Scientist: How should a small protein grip a surface that is part greasy and part acidic? Our target, a CheW-like domain-containing protein from Erwiniaceae, offers a strand of small residues whose backbone can hydrogen-bond with a partner strand. Beside it lies a helix that carries leucines and acids together. A binder has to fill the greasy part without burying charge badly, and still satisfy the acids. Here are the two chains, each numbered from its first residue.

Target: MSIQHLLLSTDGGAVIIESEQLESELVIPPHLQTLTGGEADSDIGHRVAVTKHYCKGRYYAVALDRHAASNEIDDVIDLLHPAPLE

Starting binder, 68 residues: DELKPLYVKFRREGDNLRIFMKFEKDGKIKTLEAIYTEDGEIIKVESDLEEEDEEEGLRKIERFLARQ

Predicted complex (target, then binder):
């Protein structure tokens, strides 16, 4: 079973990242950053904390690699429909 | 058989909103790019989706915009 994590990336977008289990942190490799349209300014991956975000009666795994207001997170969930945690 | 959203990015371009999405369908990654005016009218659509899937992708975007 895989857990979908919603990453709000530094390029201003959002992507679903799957793991075998709910992570406390995502390790963001440099080439994933280039897939989101930015240059890989870091030749070393970095870590992004995962939080549980409550939206419309469900919890979602969300990692913020940039600032995002709660309503922006909610909007992204409505567009991408990541699988909720429960 | 369902169009599964994987990625979204919004860019403001003057008074317009450019939306780029990636989807998965049948194990393949598809893209959709659309530009909407501030009034919600579409002025550009470009995708590698079949017509039915492109319409579904646009419905998802427009439902989101209507909530705003």
């Amino acid at each position: 079973m895989s857990i979908q994590h919603l990453l709000l990336s530094t390029d201003g977008g959002a992507v679903i990242i799957e793991s075998e289990q709910l992570e406390s942190e995502l390790v963001i490799p440099p080439h994933l950053q280039t897939l989101t349209g930015g240059e890989a300014d870091s030749d070393i991956g970095h870590r992004v904390a995962v939080t549980k975000h409550y939206c419309k009666g469900r919890y979602y795994a969300v990692a913020l690699d940039r600032h995002a207001a709660s309503n922006e997170i909610d909007d992204v969930i409505d567009l991408l429909h990541p699988a909720p945690l429960e | 058989d369902e169009l599964k959203p994987l990625y979204v990015k919004f860019r403001r371009e003057g008074d317009n909103l450019r939306i780029f999405m990636k989807f998965e369908k049948d194990g393949k990654i598809k893209t959709l790019e659309a530009i909407y005016t501030e009034d919600g009218e579409i002025i550009k659509v470009e995708s590698d989706l079949e017509e039915e899937d492109e319409e579904e992708g646009l419905r998802k975007i427009e439902r989101f915009l209507a909530r705003q």

Colleague: One caution first: the structures and the binding outcomes we discuss all come from computation, and none has been measured in a laboratory. In the starting model, the binder's first strand runs along target residues D11 to I16, with backbone hydrogen bonds from L6 to I16 and from V8 to A14. Binder P5 and V8 touch target L80, while F10, M21 and F64 gather around target L79. At the binder's end, R67 forms a salt bridge with target D78, though it also sits near the like charge of K56, and Q68 hydrogen-bonds to D75.

Scientist: Take the first strand. What happens with V to L at position 8 together with K to E at position 9?

Colleague: Predicted affinity falls a long way, so the starting design remains the working design. V8 touches target L80, and the K9 side chain hydrogen-bonds to the backbone of D11. The mutant gives no dependable bound model, so its new contacts can't be read. A likely factor is charge, since E9 would put an acid near the acidic D11, but the pair doesn't show which substitution does the harm.

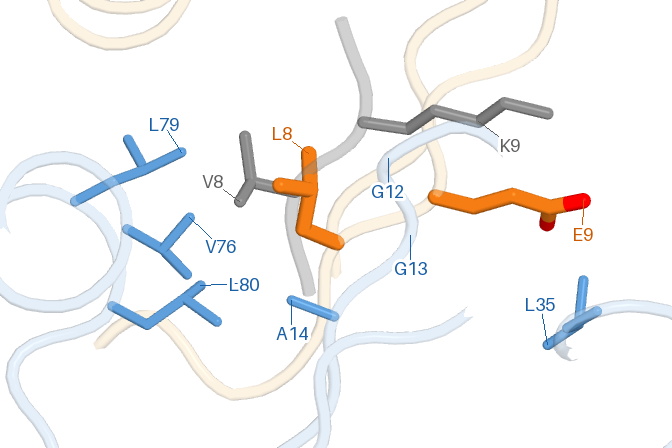
Close-up of V to L at position 8 and K to E at position 9, with old side chains gray, new ones orange, and target residues G12, G13, A14, L35, V76, L79 and L80 in blue. Each close-up shows one of several predicted models, with close polar atoms joined by dashes; the discussion ignores those that don't recur across predictions.

Scientist: And K to H at position 9, alone?

Colleague: This mutant is predicted to bind worse, and it is set aside. H9 still lies against target D11 and G13, but the hydrogen bond to the D11 backbone is gone, and F10 loses its contact with L79. Lysine's full positive charge probably suits the neighborhood of D11 better than histidine, which is mostly neutral.

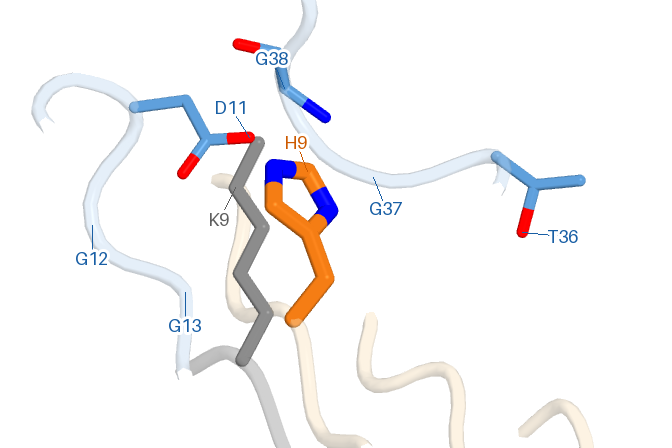
Close-up of K to H at position 9, with target residues D11, G12, G13, T36, G37 and G38.

Scientist: Next, a pair on two different elements: Y to H at position 7 on the first strand, and F to Y at position 64 on the helix.

Colleague: The predicted effect is strongly positive, and this mutant becomes the working design. Y7 hydrogen-bonds to target D11 and touches G13, A14 and V15, whereas H7 keeps only V15. On the helix, Y64 holds the D75 and L79 contacts of F64 and adds V76. Nearby, V8 gains A14, K9 lets go of D11 and G13, and F10 trades L79 for G13. Tyrosine may suit position 64 because its ring can meet greasy residues while its hydroxyl tolerates the acid beside them. Still, the gain belongs to the pair, and neither half can claim it.

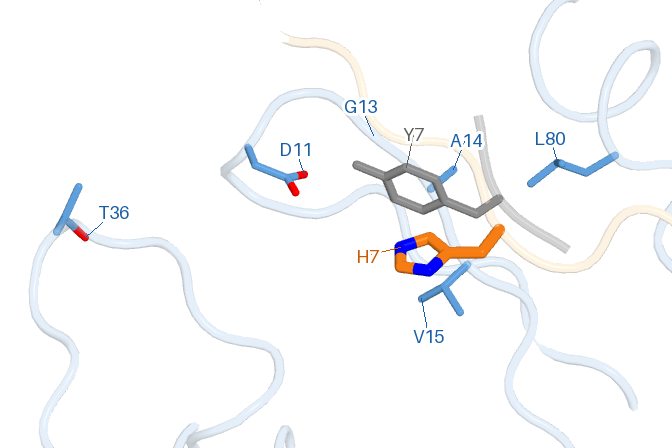
Close-up of Y to H at position 7, with target residues D11, G13, A14, V15, T36 and L80.

Scientist: Three substitutions together now: F to N at position 10, M to V at position 21, and Y to K at position 64.

Colleague: It is expected to be a far weaker binder, and the working design stands. There, F10 touches target G13, M21 touches L79, and Y64 covers D75, V76 and L79. The mutant has no bound arrangement that can be trusted. The probable reason is that large greasy or aromatic groups give way to polar or smaller ones, though the three can't be told apart.

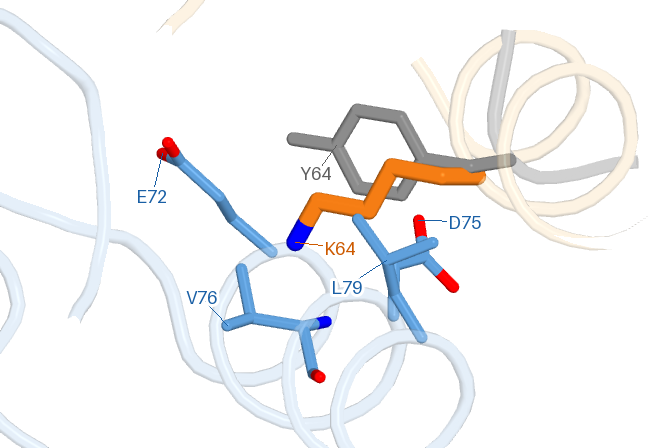
Close-up of Y to K at position 64, with the variant laid onto the earlier design's pose and target residues E72, D75, V76 and L79 shown.

Scientist: What about P to W at position 5, F to S at position 10, and Y to T at position 64?

Colleague: Again predicted affinity drops steeply, and nothing is carried forward. P5 touches target L80, and the other two positions lose their aromatic rings. The model offers no reliable pose here either. Losing both rings plausibly hurts, but W5 could contribute as well.

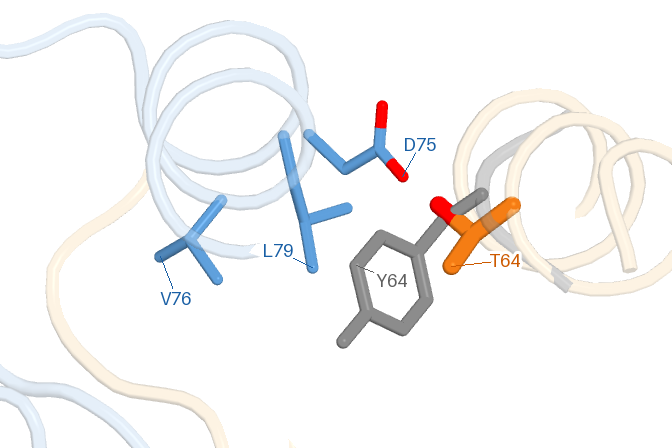
Close-up of Y to T at position 64, with the variant laid onto the earlier design's pose and target residues D75, V76 and L79 shown.

Scientist: Further along the helix, K to L at position 60?

Colleague: Predicted affinity hardly moves, so the working design keeps K60. That lysine hydrogen-bonds to target H81, while L60 makes only light contact with L79 and H81. Perhaps a little greasy contact makes up for the lost hydrogen bond.

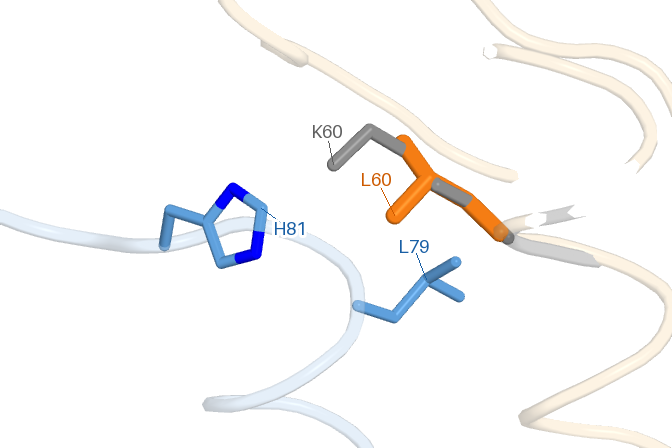
Close-up of K to L at position 60, with target residues L79 and H81.

Scientist: Then K to R at position 4, L to Y at position 6, and K to R at position 60, all in one mutant.

Colleague: It is predicted to bind better, and all three substitutions join the working design. Y6 keeps the backbone hydrogen bond to target I16 and now lays its side chain against that residue too. R60 keeps the hydrogen bond to H81, adds one to the backbone of L79, and rests against H81. Position 4 has no steady contact before or after. The larger side chains at 6 and 60 may help by reaching more of the target, but the trio doesn't separate their shares.

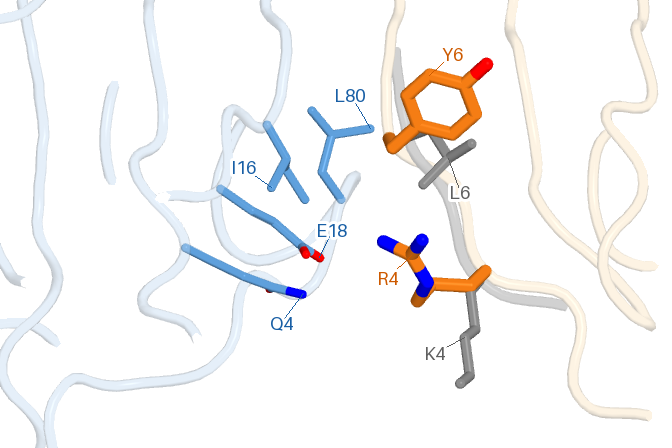
Close-up of L to Y at position 6 and K to R at position 4, with target residues Q4, I16, E18 and L80.

Scientist: G to I at position 57, near the start of the helix?

Colleague: The predicted effect is positive, and I57 is carried forward. Neither residue has a steady contact with the target. Elsewhere, R60 gains contact with target L79, while the Y6 side chain leaves I16, though its backbone hydrogen bond remains. Any benefit of I57 must be indirect, and the contacts don't settle how it arises.

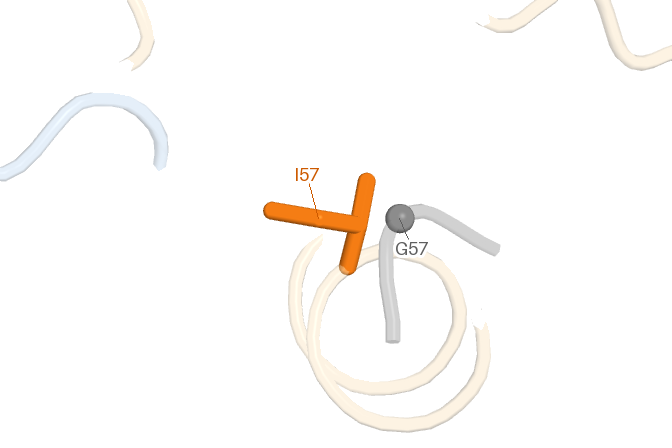
Close-up of G to I at position 57, where no target residue is close enough to be drawn.

Scientist: Back on the strand, H to E at position 7?

Colleague: No real change in predicted affinity, so H7 stays. Both side chains lie against target V15. The contact seems not to depend much on the charge at this position.

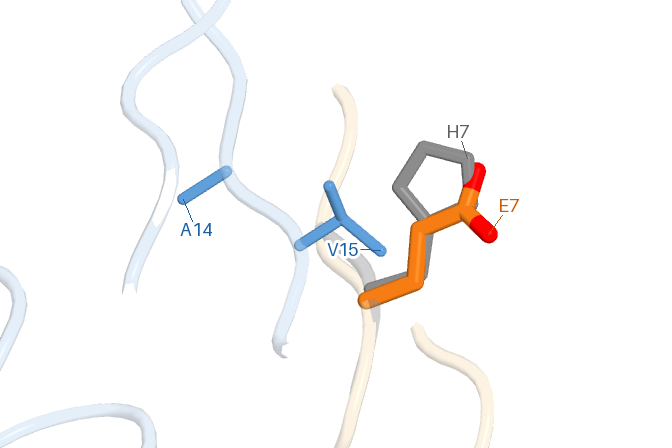
Close-up of H to E at position 7, with target residues A14 and V15.

Scientist: P to I at position 5?

Colleague: This one is expected to be a weaker binder, and P5 is retained. Both residues touch target L80, so the listed contacts don't explain the loss. Similar greasiness is evidently not enough for the model.

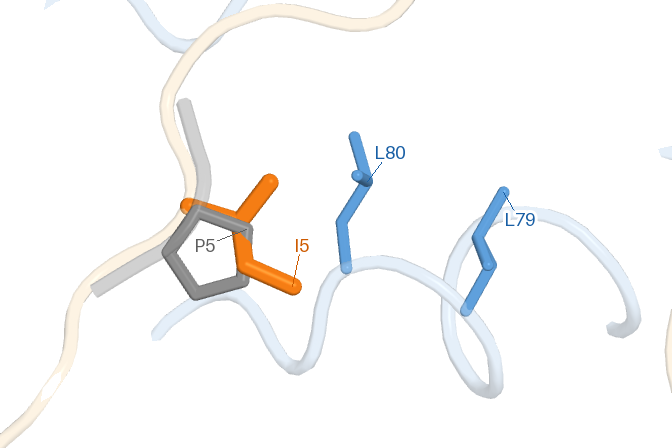
Close-up of P to I at position 5, with target residues L79 and L80.

Scientist: Now three sites together: E to D at position 33, E to S at position 50, and E to M at position 56.

Colleague: Predicted affinity stays about level, and the working design is unchanged. None of these positions, on the third strand, in a loop and on the helix, has a steady target contact before or after. That distance probably explains the small effect.

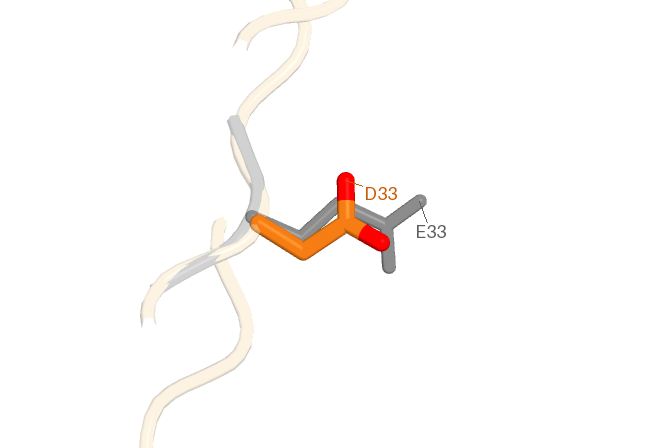
Close-up of E to D at position 33, where no target residue is close enough to be drawn.

Scientist: F to L at position 10, by itself?

Colleague: Predicted affinity falls sharply, and F10 is kept. The phenylalanine touches target G13, whereas L10 has no steady contact. The disturbance spreads: H7 loses V15, and V8 loses A14 and L79, even though K9 picks up D11 and G13. Leucine is greasy too, so the aromatic ring's size and shape probably matter here.

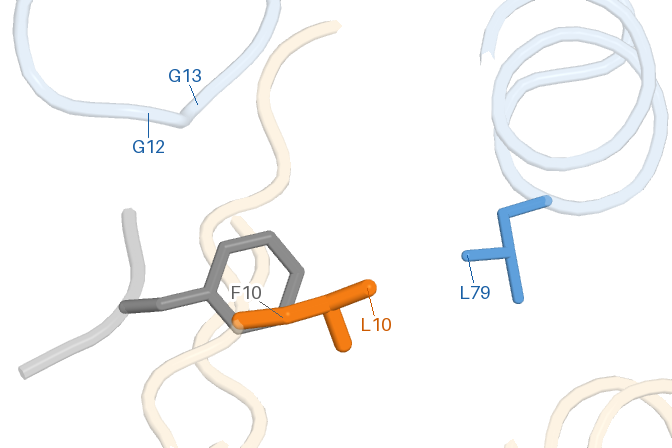
Close-up of F to L at position 10, with target residues G12, G13 and L79.

Scientist: R to T at position 60?

Colleague: The mutant is predicted to bind worse, so R60 remains. T60 still touches target L79, but the hydrogen bonds to H81 and to the L79 backbone disappear, along with the packing against H81. Threonine is probably too short and lacks the charge to replace them.

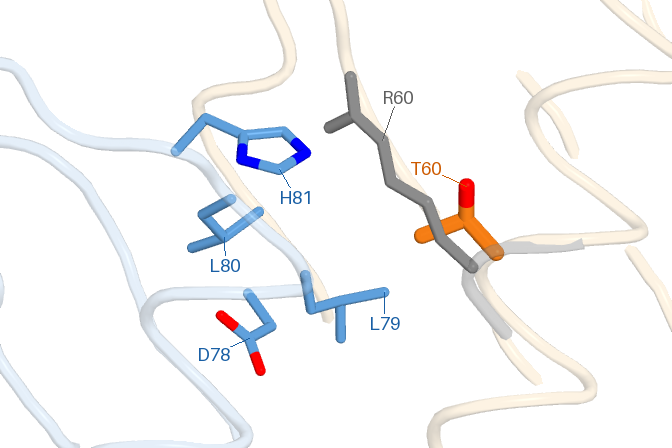
Close-up of R to T at position 60, with target residues D78, L79, L80 and H81.

Scientist: E to T at position 24 with K to E at position 44, on the second and fourth strands?

Colleague: No meaningful shift is predicted, and neither substitution is adopted. Both sites lack steady contact with the target, so even reversing the charge at 44 seems to matter little.

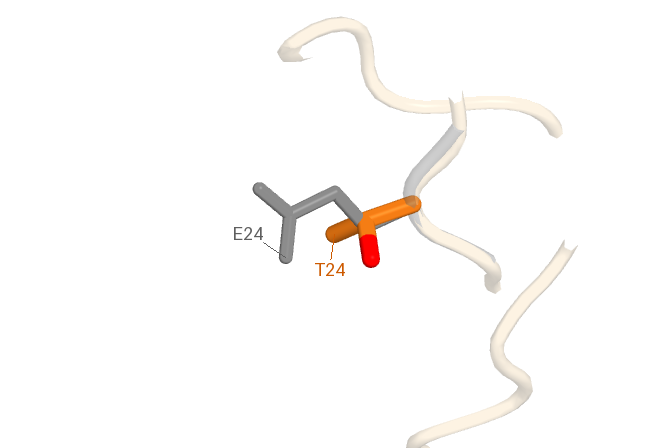
Close-up of E to T at position 24, where no target residue is close enough to be drawn.

Scientist: Y to D at position 6 with V to I at position 8?

Colleague: The predicted effect is strongly negative, and the working design holds. Both backbone hydrogen bonds survive, to target I16 and A14, and I8 keeps V8's contacts with A14, L79 and L80. M21 does lose L79. Swapping a large aromatic residue for a small acid at position 6 is one plausible cause, but the pair leaves that open.

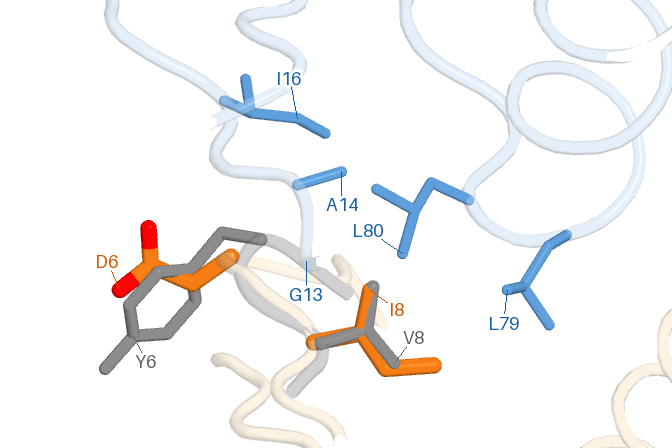
Close-up of V to I at position 8 and Y to D at position 6, with target residues G13, A14, I16, L79 and L80.

Scientist: E to T at position 24 again, this time with E to R at position 46?

Colleague: Predicted affinity is essentially the same, and the working design carries on as it is. Neither site has a steady target contact in either version, which fits the flat result.

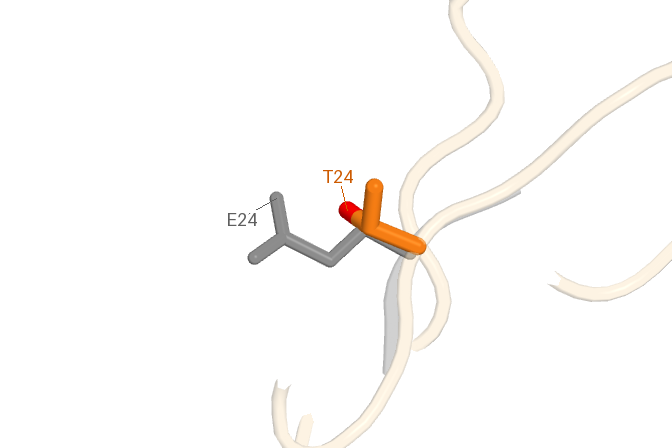
Close-up of E to T at position 24, where no target residue is close enough to be drawn.

Scientist: And V to H at position 8 with I to Y at position 61 on the helix?

Colleague: Predicted affinity falls, and both substitutions are dropped. H8 keeps the backbone hydrogen bond to target A14 and the contact with L79, but its side chain loses A14 and L80. Y61 meets L79 more firmly than I61 does, and F10 gains G12. Placing a polar ring among greasy residues may cost more than these contacts return, though the pair can't prove it.

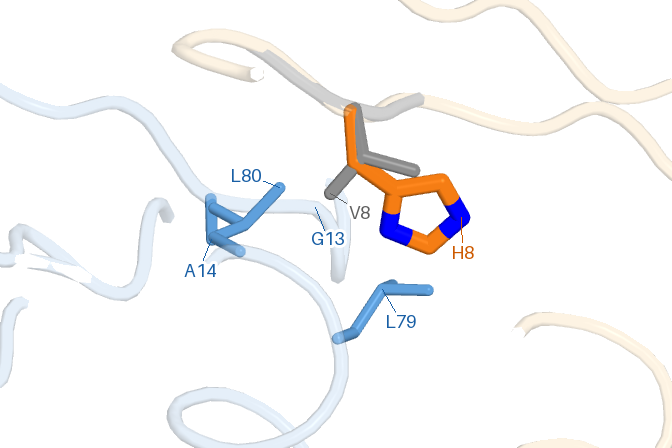
Close-up of V to H at position 8, with target residues G13, A14, L79 and L80.

Scientist: So which design comes out best overall?

Colleague: The working design as it now stands, with R4, Y6, H7, I57, R60 and Y64. It is predicted to bind far better than the starting design.

Final binder: DELRPYHVKFRREGDNLRIFMKFEKDGKIKTLEAIYTEDGEIIKVESDLEEEDEEEILRRIERYLARQ

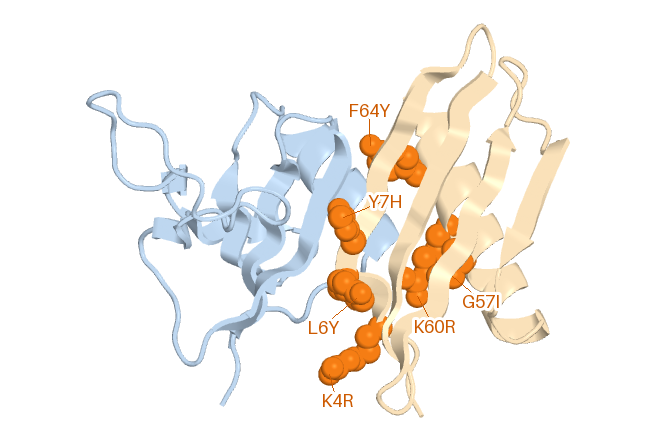
The whole final complex, with the target pale blue, the binder pale orange, and the side chains that differ from the start shown as orange spheres.

Scientist: What does this target want from a binder, then?

Colleague: The predictions favor a first strand that keeps its backbone hydrogen bonds to target A14 and I16, though those alone don't secure strong predicted binding. Position 10 has the clearest demand: keep phenylalanine, since leucine alone is costly. At position 5, proline is favored over isoleucine, for reasons the contacts don't show. Position 8 is best left as valine beside A14, L79 and L80, although every alternative there comes with a second substitution. Lysine at position 9 is favored over histidine in the starting design, and an acid there is suspect.

Position 6 accepts tyrosine, while aspartate looks risky, with the evidence again coming from combinations. Position 7 is more forgiving, as histidine and glutamate score alike.

On the helix, position 64 seems to want an aromatic residue against D75, V76 and L79, and position 60 favors a long arginine that can reach L79 and H81 over a short threonine. R67 and Q68 are never varied, but their modelled contacts with the acids D75 and D78 are sensible ones to keep. Away from the interface, most changes do little, yet I57 shows that a residue without contact can still shift the prediction. Above all, avoid trading the greasy and aromatic core for small or polar side chains.